Scientist: How does a small helical protein grip a surface where greasy side chains sit among charged ones and polar backbone groups? That is the problem posed by our target, the Cyclic-phosphate processing Receiver domain-containing protein from Uabimicrobium amorphum.

The target sequence is MKETMTKILRILIVEDLPERQQQICNMYKEHAWVTTTISTHAIRLVNAYDFDLIHLDYNLAEQTTGLEVAECLAKSRNAQTQVVIHSMNPDGAKKMSQLIVNVEVIPISKLLKKDIYTKRLKEQLKKEQVNWNYVFKGYM

The starting minibinder is MSEWAKEIISQVKKLIRMLKENGDKMTDEQKQNLVDLIITLLAILGNVGSPDPYEKLYAEVMKII

Folding the sequences together gives this model.
């Protein structure tokens, strides 16, 4: 086993706007990410696979919302998975955050404004385990 | 072909490339995790009624394993 290899995260990105999808994907370009735009697709994925990190928006395609995803997360194999709610909808973000065990609310404008989060993540990936509270500290 | 099927195909192709280009730098556990993700996406693809891309991509993954 090669102890020096960089860990590749498995990341679900739930976002219907293509520009926002690309911006979040760019944060994780060395990692294995999967994007989806509709709550039912996200729900199917969180029931089928264990992710390391989930990015979740409130407003999704076809008039679906991330609240449906958040409601299913607690009953899924991703119940303990770290979630970042990047929604610009403060009421939606609050509703979702109340249902998710390991969550940080960081509106996408804040998430993308500084590279602090990607720098912290890169530092943590050199350790045995990622401290998600440290990586996303500073908003909630 | 549905928009979701197109997205899944694109994502599977990307993940296969990642395995081919970075497999030597991955642990066995990391490689298995990525293979499992690809298989999960292919299973979803088969259910949305697109069998031709599913079989080709599945065969490509089996060559890596």
């Amino acid at each position: 086993m090669k102890e020096t290899m960089t860990k590749i995260l498995r990341i679900l990105i739930v976002e219907d706007l293509p520009e926002r999808q690309q911006q979040i994907c760019n944060m994780y370009k060395e990692h294995a990410w999967v994007t989806t735009t509709i709550s039912t697709h996200a729900i199917r994925l969180v029931n089928a696979y264990d992710f390391d990190l989930i990015h979740l928006d409130y407003n999704l395609a076809e008039q679906t919302t991330g609240l449906e995803v958040a409601e299913c997360l607690a009953k899924s194999r991703n119940a303990q998975t770290q979630v970042v709610i990047h929604s610009m909808n403060p009421d939606g973000a609050k509703k979702m955050s109340q249902l998710i065990v390991n969550v940080e609310v960081i509106p996408i404008s804040k998430l993308l404004k500084k590279d602090i989060y990607t720098k912290r993540l890169k530092e943590q990936l050199k350790k045995e385990q990622v401290n998600w509270n440290y990586v996303f500290k500073g908003y909630m | 072909m549905s928009e979701w099927a197109k997205e899944i195909i694109s994502q599977v192709k990307k993940l296969i490339r990642m395995l081919k280009e970075n497999g030597d730098k991955m642990t066995d556990e990391q490689k298995q995790n990525l293979v499992d993700l690809i298989i999960t996406l292919l299973a979803i693809l088969g259910n949305v009624g697109s069998p031709d891309p599913y079989e080709k991509l599945y065969a490509e993954v089996m060559k890596i394993i």

Colleague: All structures and outcomes here are computed by a model, and none is confirmed by experiment. Each design mutates the binder and is compared with the baseline, the best design so far.

Scientist: Take Gln11Trp. In the binder's first helix, Gln11 rests on target strand residue Val34 and hydrogen-bonds to Thr35, including its backbone.

Colleague: The mutation is predicted to be neutral, so the baseline stays. Trp11 packs on Val34 and Thr35 without those hydrogen bonds, and a few other contacts lapse. Its broad ring may make up the difference.

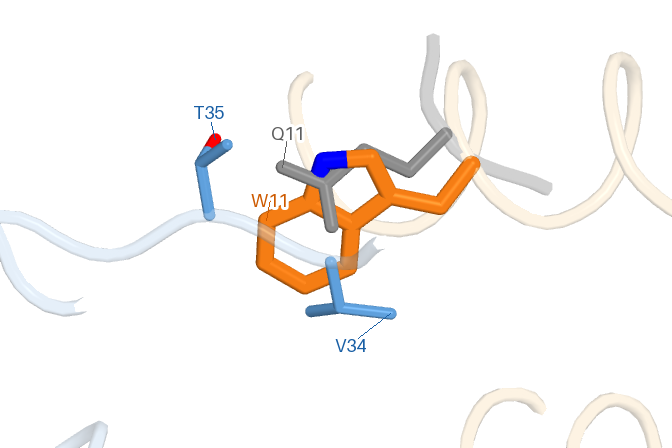
Gln11Trp beside target Val34 and Thr35, with the old side chain gray, the new one orange and target residues blue. Dashes in these pictures mark polar contacts in a single prediction; the description keeps to bonds found in a majority of the models.

Scientist: What about Met18Phe with Thr40Gln? Met18 lies against target Ile8, His31 and Ala32, while Thr40, in the second helix, meets Ala48 and Tyr49.

Colleague: That design is a far poorer predicted binder, with no reliable placement on the target. A rigid ring or a longer polar chain might fit badly, but the blame cannot be divided.

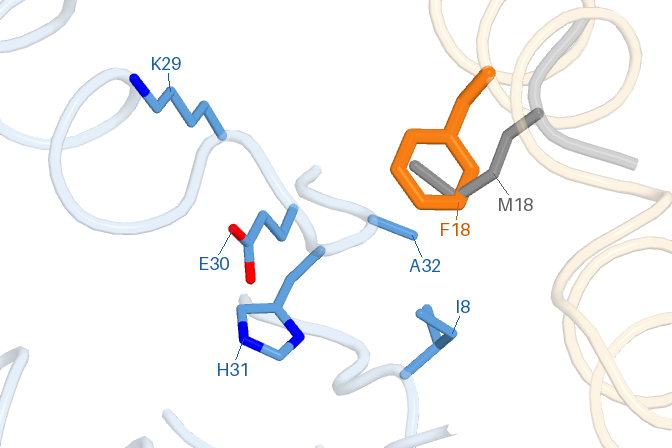
Met18Phe with target Ile8, Lys29, Glu30, His31 and Ala32.

Scientist: And Thr40Val alone, at that same contact with target Ala48 and Tyr49?

Colleague: It comes out behind in the prediction. Val40 only grazes those residues, and binder Lys14 loses its hydrogen bond to the target's Trp33 backbone. Valine has much the same shape, so threonine's hydroxyl may matter.

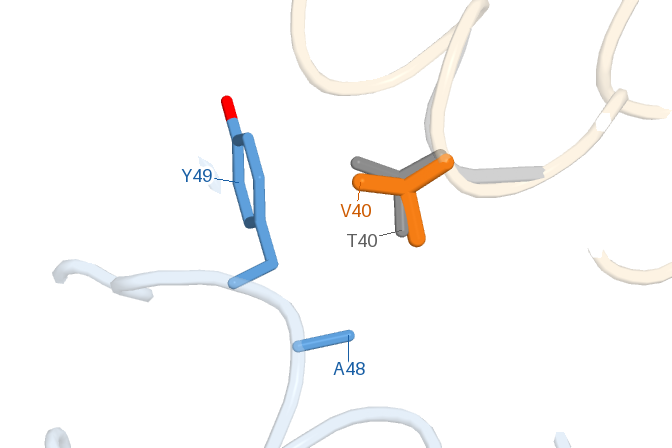
Thr40Val with target Ala48 and Tyr49.

Scientist: How do Trp4Tyr and Asp24Gln fare together? Trp4 leans on His41 and Arg44 in a target helix, and Asp24 has no lasting contact.

Colleague: The pair is predicted to be deleterious. Neither new residue holds the target, the binder shifts, and its Gln11, Met18 and Met26 lose contacts. The larger tryptophan ring plausibly anchors this end, though its effect is not isolated.

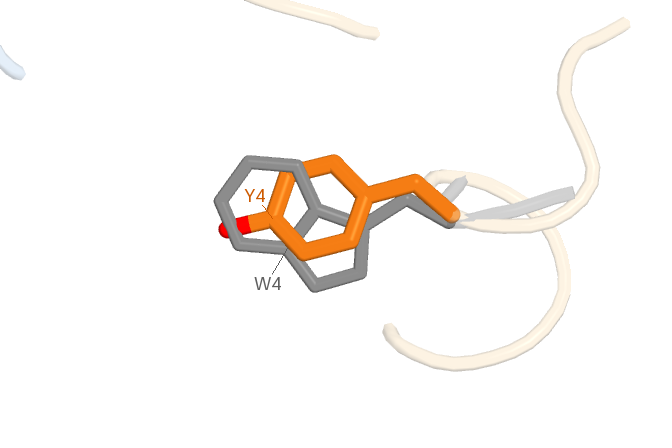
Trp4Tyr, with the old binder laid onto the new pose and no target residue near enough to draw.

Scientist: Consider Gly46Lys in the second helix, where the glycine makes no persistent target contact.

Colleague: This is a better predicted binder and becomes the baseline. Lys46 makes no such contact either, and binder Gln11 loses its bond to the Thr35 backbone, so contacts don't explain the gain. Lysine favors helices more than glycine does, which may steady the binder.

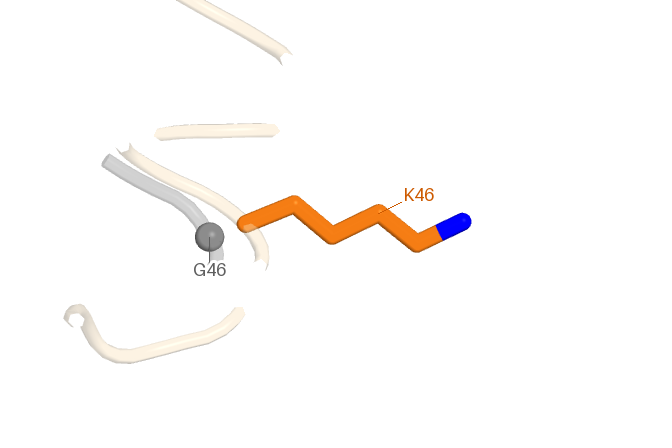
Gly46Lys, with no target residue near enough to draw.

Scientist: What does Glu7Ser do? Glu7, in the first helix, just brushes target Thr37.

Colleague: It is predicted to be beneficial and joins the baseline. Ser7 lightly touches Thr35, and Gln11 regains its backbone bond there. Binder Asn22 and Lys25 engage target Met5 as binder Thr27 lets go. Removing bulk or negative charge may let the helix settle.

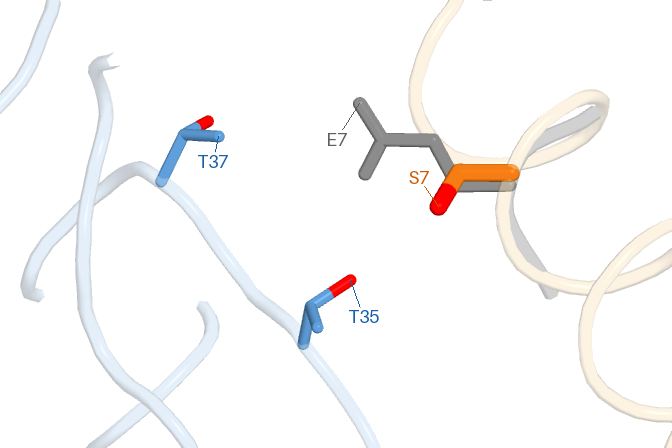
Glu7Ser with target Thr35 and Thr37.

Scientist: Now Leu41Arg, where the second helix packs against target Val34.

Colleague: It comes out far behind in the prediction, and the model finds no convincing complex. Burying a charge against a hydrophobic patch is probably too costly.

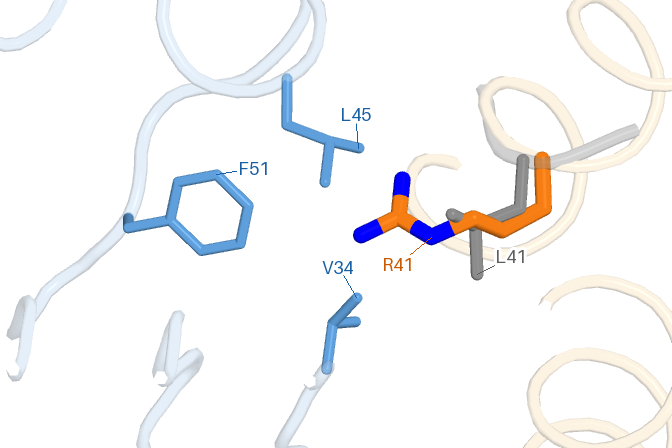
Leu41Arg laid onto the earlier design's pose, with target Val34, Leu45 and Phe51.

Scientist: And Leu15Val? Leu15 reaches from the first helix to target Ala32.

Colleague: That makes a poorer predicted binder. Val15 hardly reaches Ala32, binder Lys14 trades its backbone partner from Trp33 to His31, and contacts with target Met5 weaken. Such a small target side chain seems to need leucine's length.

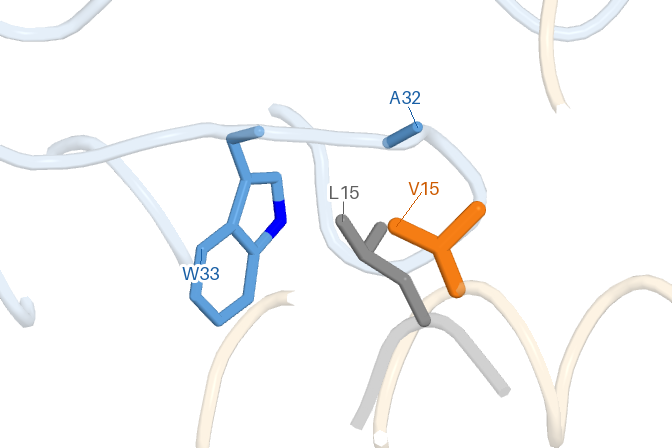
Leu15Val with target Ala32 and Trp33.

Scientist: Suppose we combine Lys25Arg and Leu41Ile. Lys25 packs on target Met5 and shares a backbone hydrogen bond with it, while Leu41 covers Val34.

Colleague: Together they are predicted to be deleterious. Both positions keep their contacts, and some appear elsewhere, but binder Leu37 leaves Val34 and Lys14 loses its bond to Trp33. That suggests a subtle repacking along the strand.

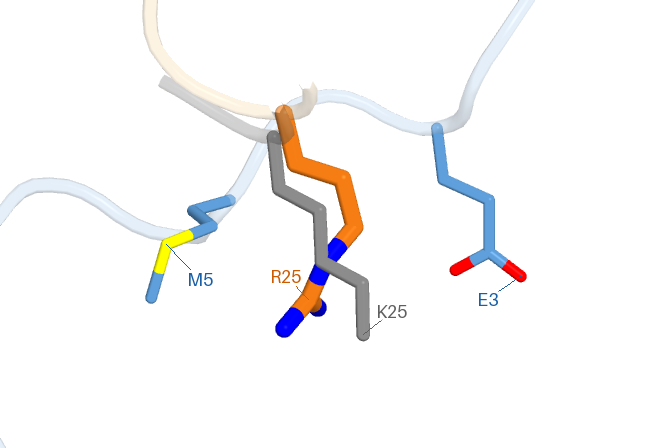
Lys25Arg with target Glu3 and Met5.

Scientist: What about Leu41Ile by itself, against target Val34?

Colleague: It is a far poorer predicted binder than the baseline. Ile41 still meets Val34, but the same losses recur, and binder Met18 leaves Ala32. Branching near the backbone probably disturbs the fit, so hydrophobicity alone is not enough. Arg25 may soften the damage in the paired design.

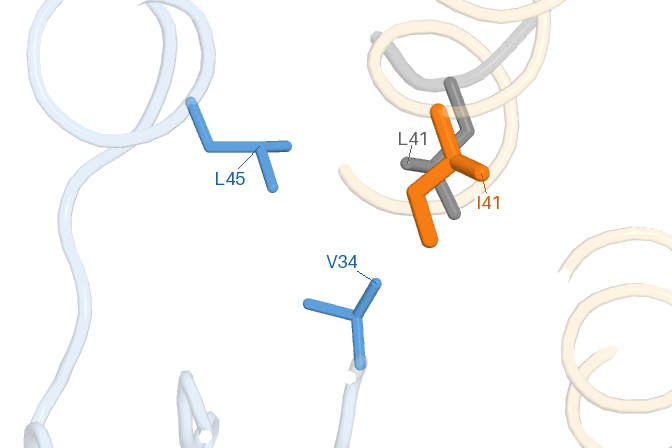
Leu41Ile with target Val34 and Leu45.

Scientist: Take Gln11Leu with Lys14Ile. Gln11 bonds to target Thr35, and Lys14 packs on Trp33 and bonds to its backbone.

Colleague: The design comes out behind in the prediction. The binder sits differently, and neither new residue keeps hold of the target. Purely hydrocarbon side chains cannot hydrogen-bond to the strand, which may leave the helix unguided.

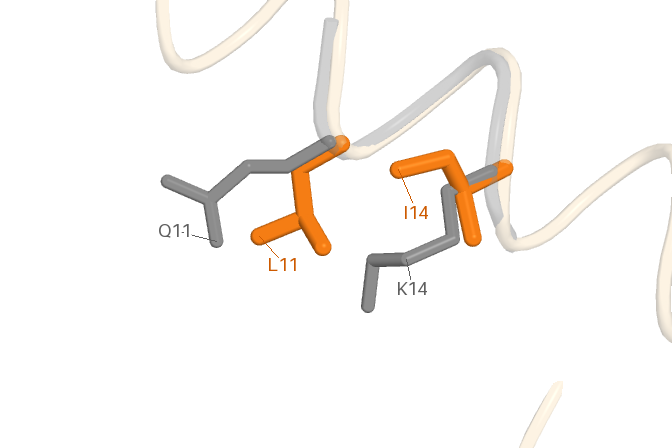
Gln11Leu and Lys14Ile, with the old binder laid onto the new pose and no target residue near enough to draw.

Scientist: How about Leu34Gln? Binder Leu34, in the second helix, only skims target Ala32.

Colleague: The mutation is predicted to be strongly deleterious, leaving no dependable pose. So light a contact hardly explains that. Leu34 may instead support the binder's own hydrophobic core.

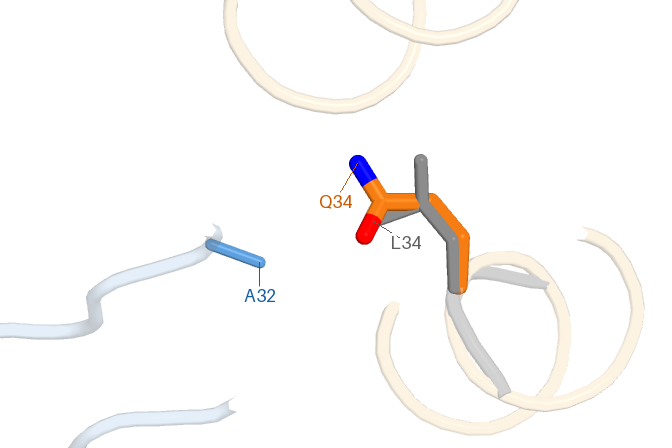
Leu34Gln laid onto the earlier design's pose, with target Ala32.

Scientist: And Lys14Arg with Asn22Lys? Lys14 holds target Trp33, and Asn22 rests on Met5.

Colleague: This design comes out ahead in the prediction and is the new baseline. Arg14 retains the packing and backbone bond at Trp33, while Lys22 keeps Met5 and adds a salt bridge to target Glu30. Arginine's flat charged group, the new ion pair or both could be responsible.

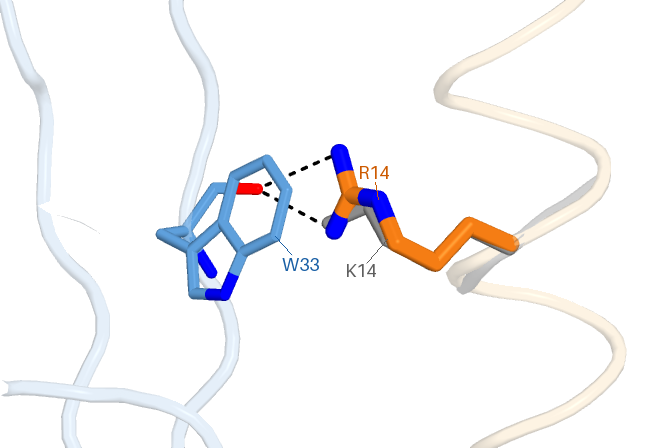
Lys14Arg with target Trp33.

Scientist: What of Ile8Leu in the binder's first helix, where the isoleucine has no regular target partner?

Colleague: It is predicted to be neutral and is not kept. Leu8 has no partner either, and a similar hydrophobic residue presumably serves equally well.

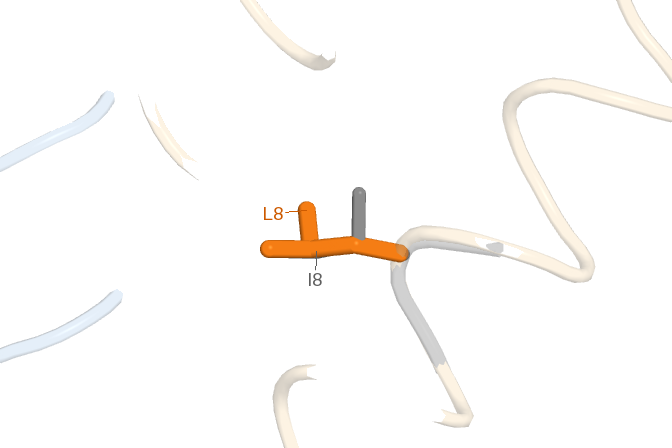
Binder mutation Ile8Leu, with no target residue near enough to draw.

Scientist: And Ala59Gly, in the third helix, where the alanine stays clear of the target?

Colleague: It comes out level in the prediction, so the baseline stands. Gly59 also stays clear, though binder Gln11 packs less on Thr35. This position seems to matter little to the interface.

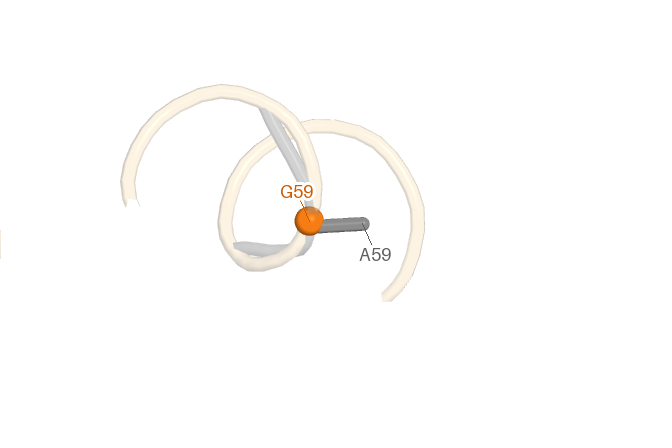
Ala59Gly, with no target residue near enough to draw.

Scientist: Consider Lys22Trp. Lys22 lies on target Met5 and pairs with Glu30.

Colleague: The design is neither a better nor a poorer predicted binder, and Lys22 stays. Trp22 packs on target Ile8 and Glu30, and binder Met18 gains Ile8 while Thr40 loses Tyr49. Packing can apparently substitute for the salt bridge.

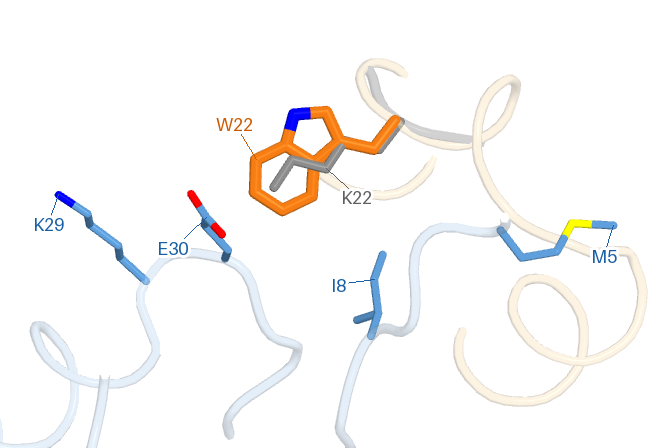
Lys22Trp with target Met5, Ile8, Lys29 and Glu30.

Scientist: What happens with Asn33Ser and Thr40Leu? Binder Asn33 packs on target Arg10 and bonds through its backbone to Tyr49, and Thr40 meets Ala48 and Tyr49.

Colleague: The combination is predicted to be deleterious. Ser33 adds hydrogen bonds to Arg10 and Tyr49, and Leu40 also reaches Leu45. However, binder Ile44 loses Leu45, and Gln11 packs less on Thr35. Leu40 may displace a useful neighbor, though either mutation could be at fault.

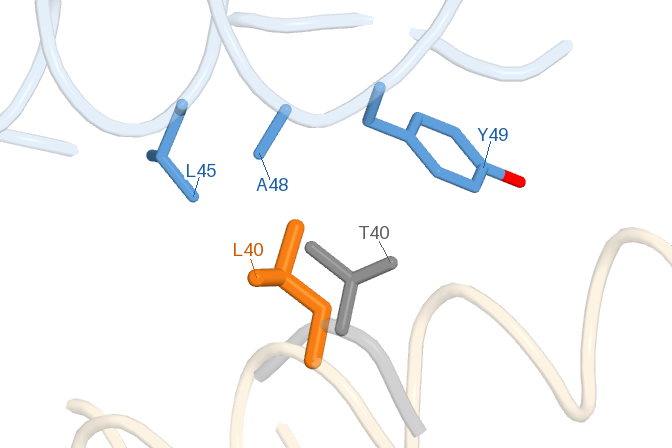
Thr40Leu with target Leu45, Ala48 and Tyr49.

Scientist: And Leu34Ala with Asn47Pro, both in the second helix? Leu34 brushes target Ala32 and Tyr49, and Asn47 brushes Arg44.

Colleague: That design falls far behind in the prediction. Ala34 only grazes Tyr49, Pro47 has no stable contact, and binder Trp4 and Met18 lose Arg44 and His31, respectively. Alanine could leave a cavity, and proline could distort the helix.

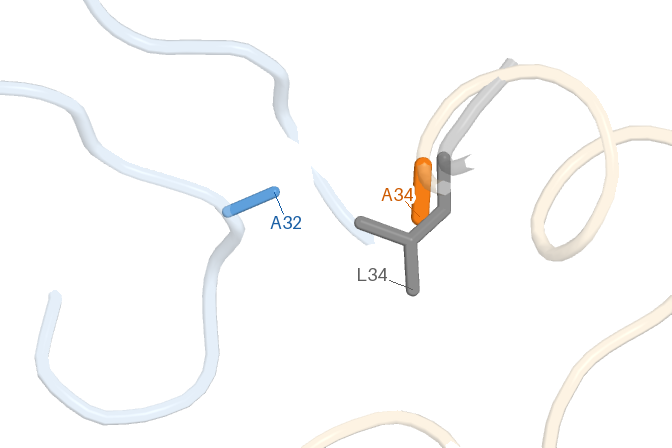
Leu34Ala with target Ala32.

Scientist: What about Gln11Glu? Gln11 packs on target Val34 and Thr35 and hydrogen-bonds to the latter.

Colleague: It is a much poorer predicted binder. Glu11 still packs on Val34 and bonds to Thr35, while binder Thr40 loses Tyr49, so contacts explain little. Since uncharged tryptophan is tolerated here, partly burying a negative charge is the likely cost.

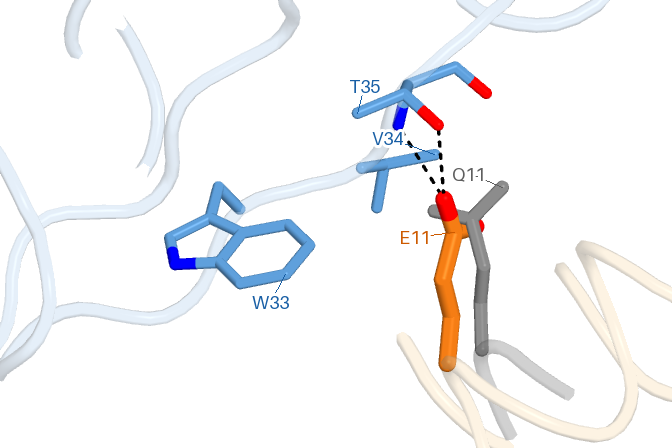
Gln11Glu with target Trp33, Val34 and Thr35.

Scientist: Which design is best overall?

Colleague: The one carrying Glu7Ser, Lys14Arg, Asn22Lys and Gly46Lys. It is a far better predicted binder than the start, with a confidently modelled interface.

Its sequence is MSEWAKSIISQVKRLIRMLKEKGDKMTDEQKQNLVDLIITLLAILKNVGSPDPYEKLYAEVMKII

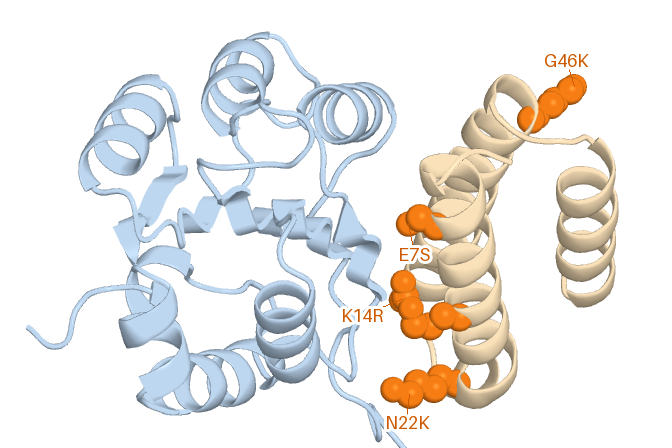
The final complex, with the target pale blue, the binder pale orange and side chains that differ from the start as orange spheres.

Scientist: So what does this target want from a binder?

Colleague: Along the target strand from Ala32 to Thr35, the predictions favor an uncharged residue at binder position 11, glutamine or tryptophan, and a long hydrogen-bond donor such as Arg14. They favor leucine at 15 and 41, with Met18 and Leu37 completing the hydrophobic cover. On the target's helical side, the best design keeps Trp4 against His41 and Arg44, Thr40 against Ala48 and Tyr49, and Ile44 on Leu45, with Asn33 near Arg10. At the other edge, position 22 accepts lysine or tryptophan beside Glu30. Small Ser7 and helix-friendly Lys46 are favored despite little direct contact, as is keeping Leu34.

The predictions argue against glutamate at 11, arginine or isoleucine at 41, valine at 15 or 40, and glutamine at 34. Proline in the second helix and removing hydrogen bonding from both 11 and 14 also look risky, though each appears only in a paired design.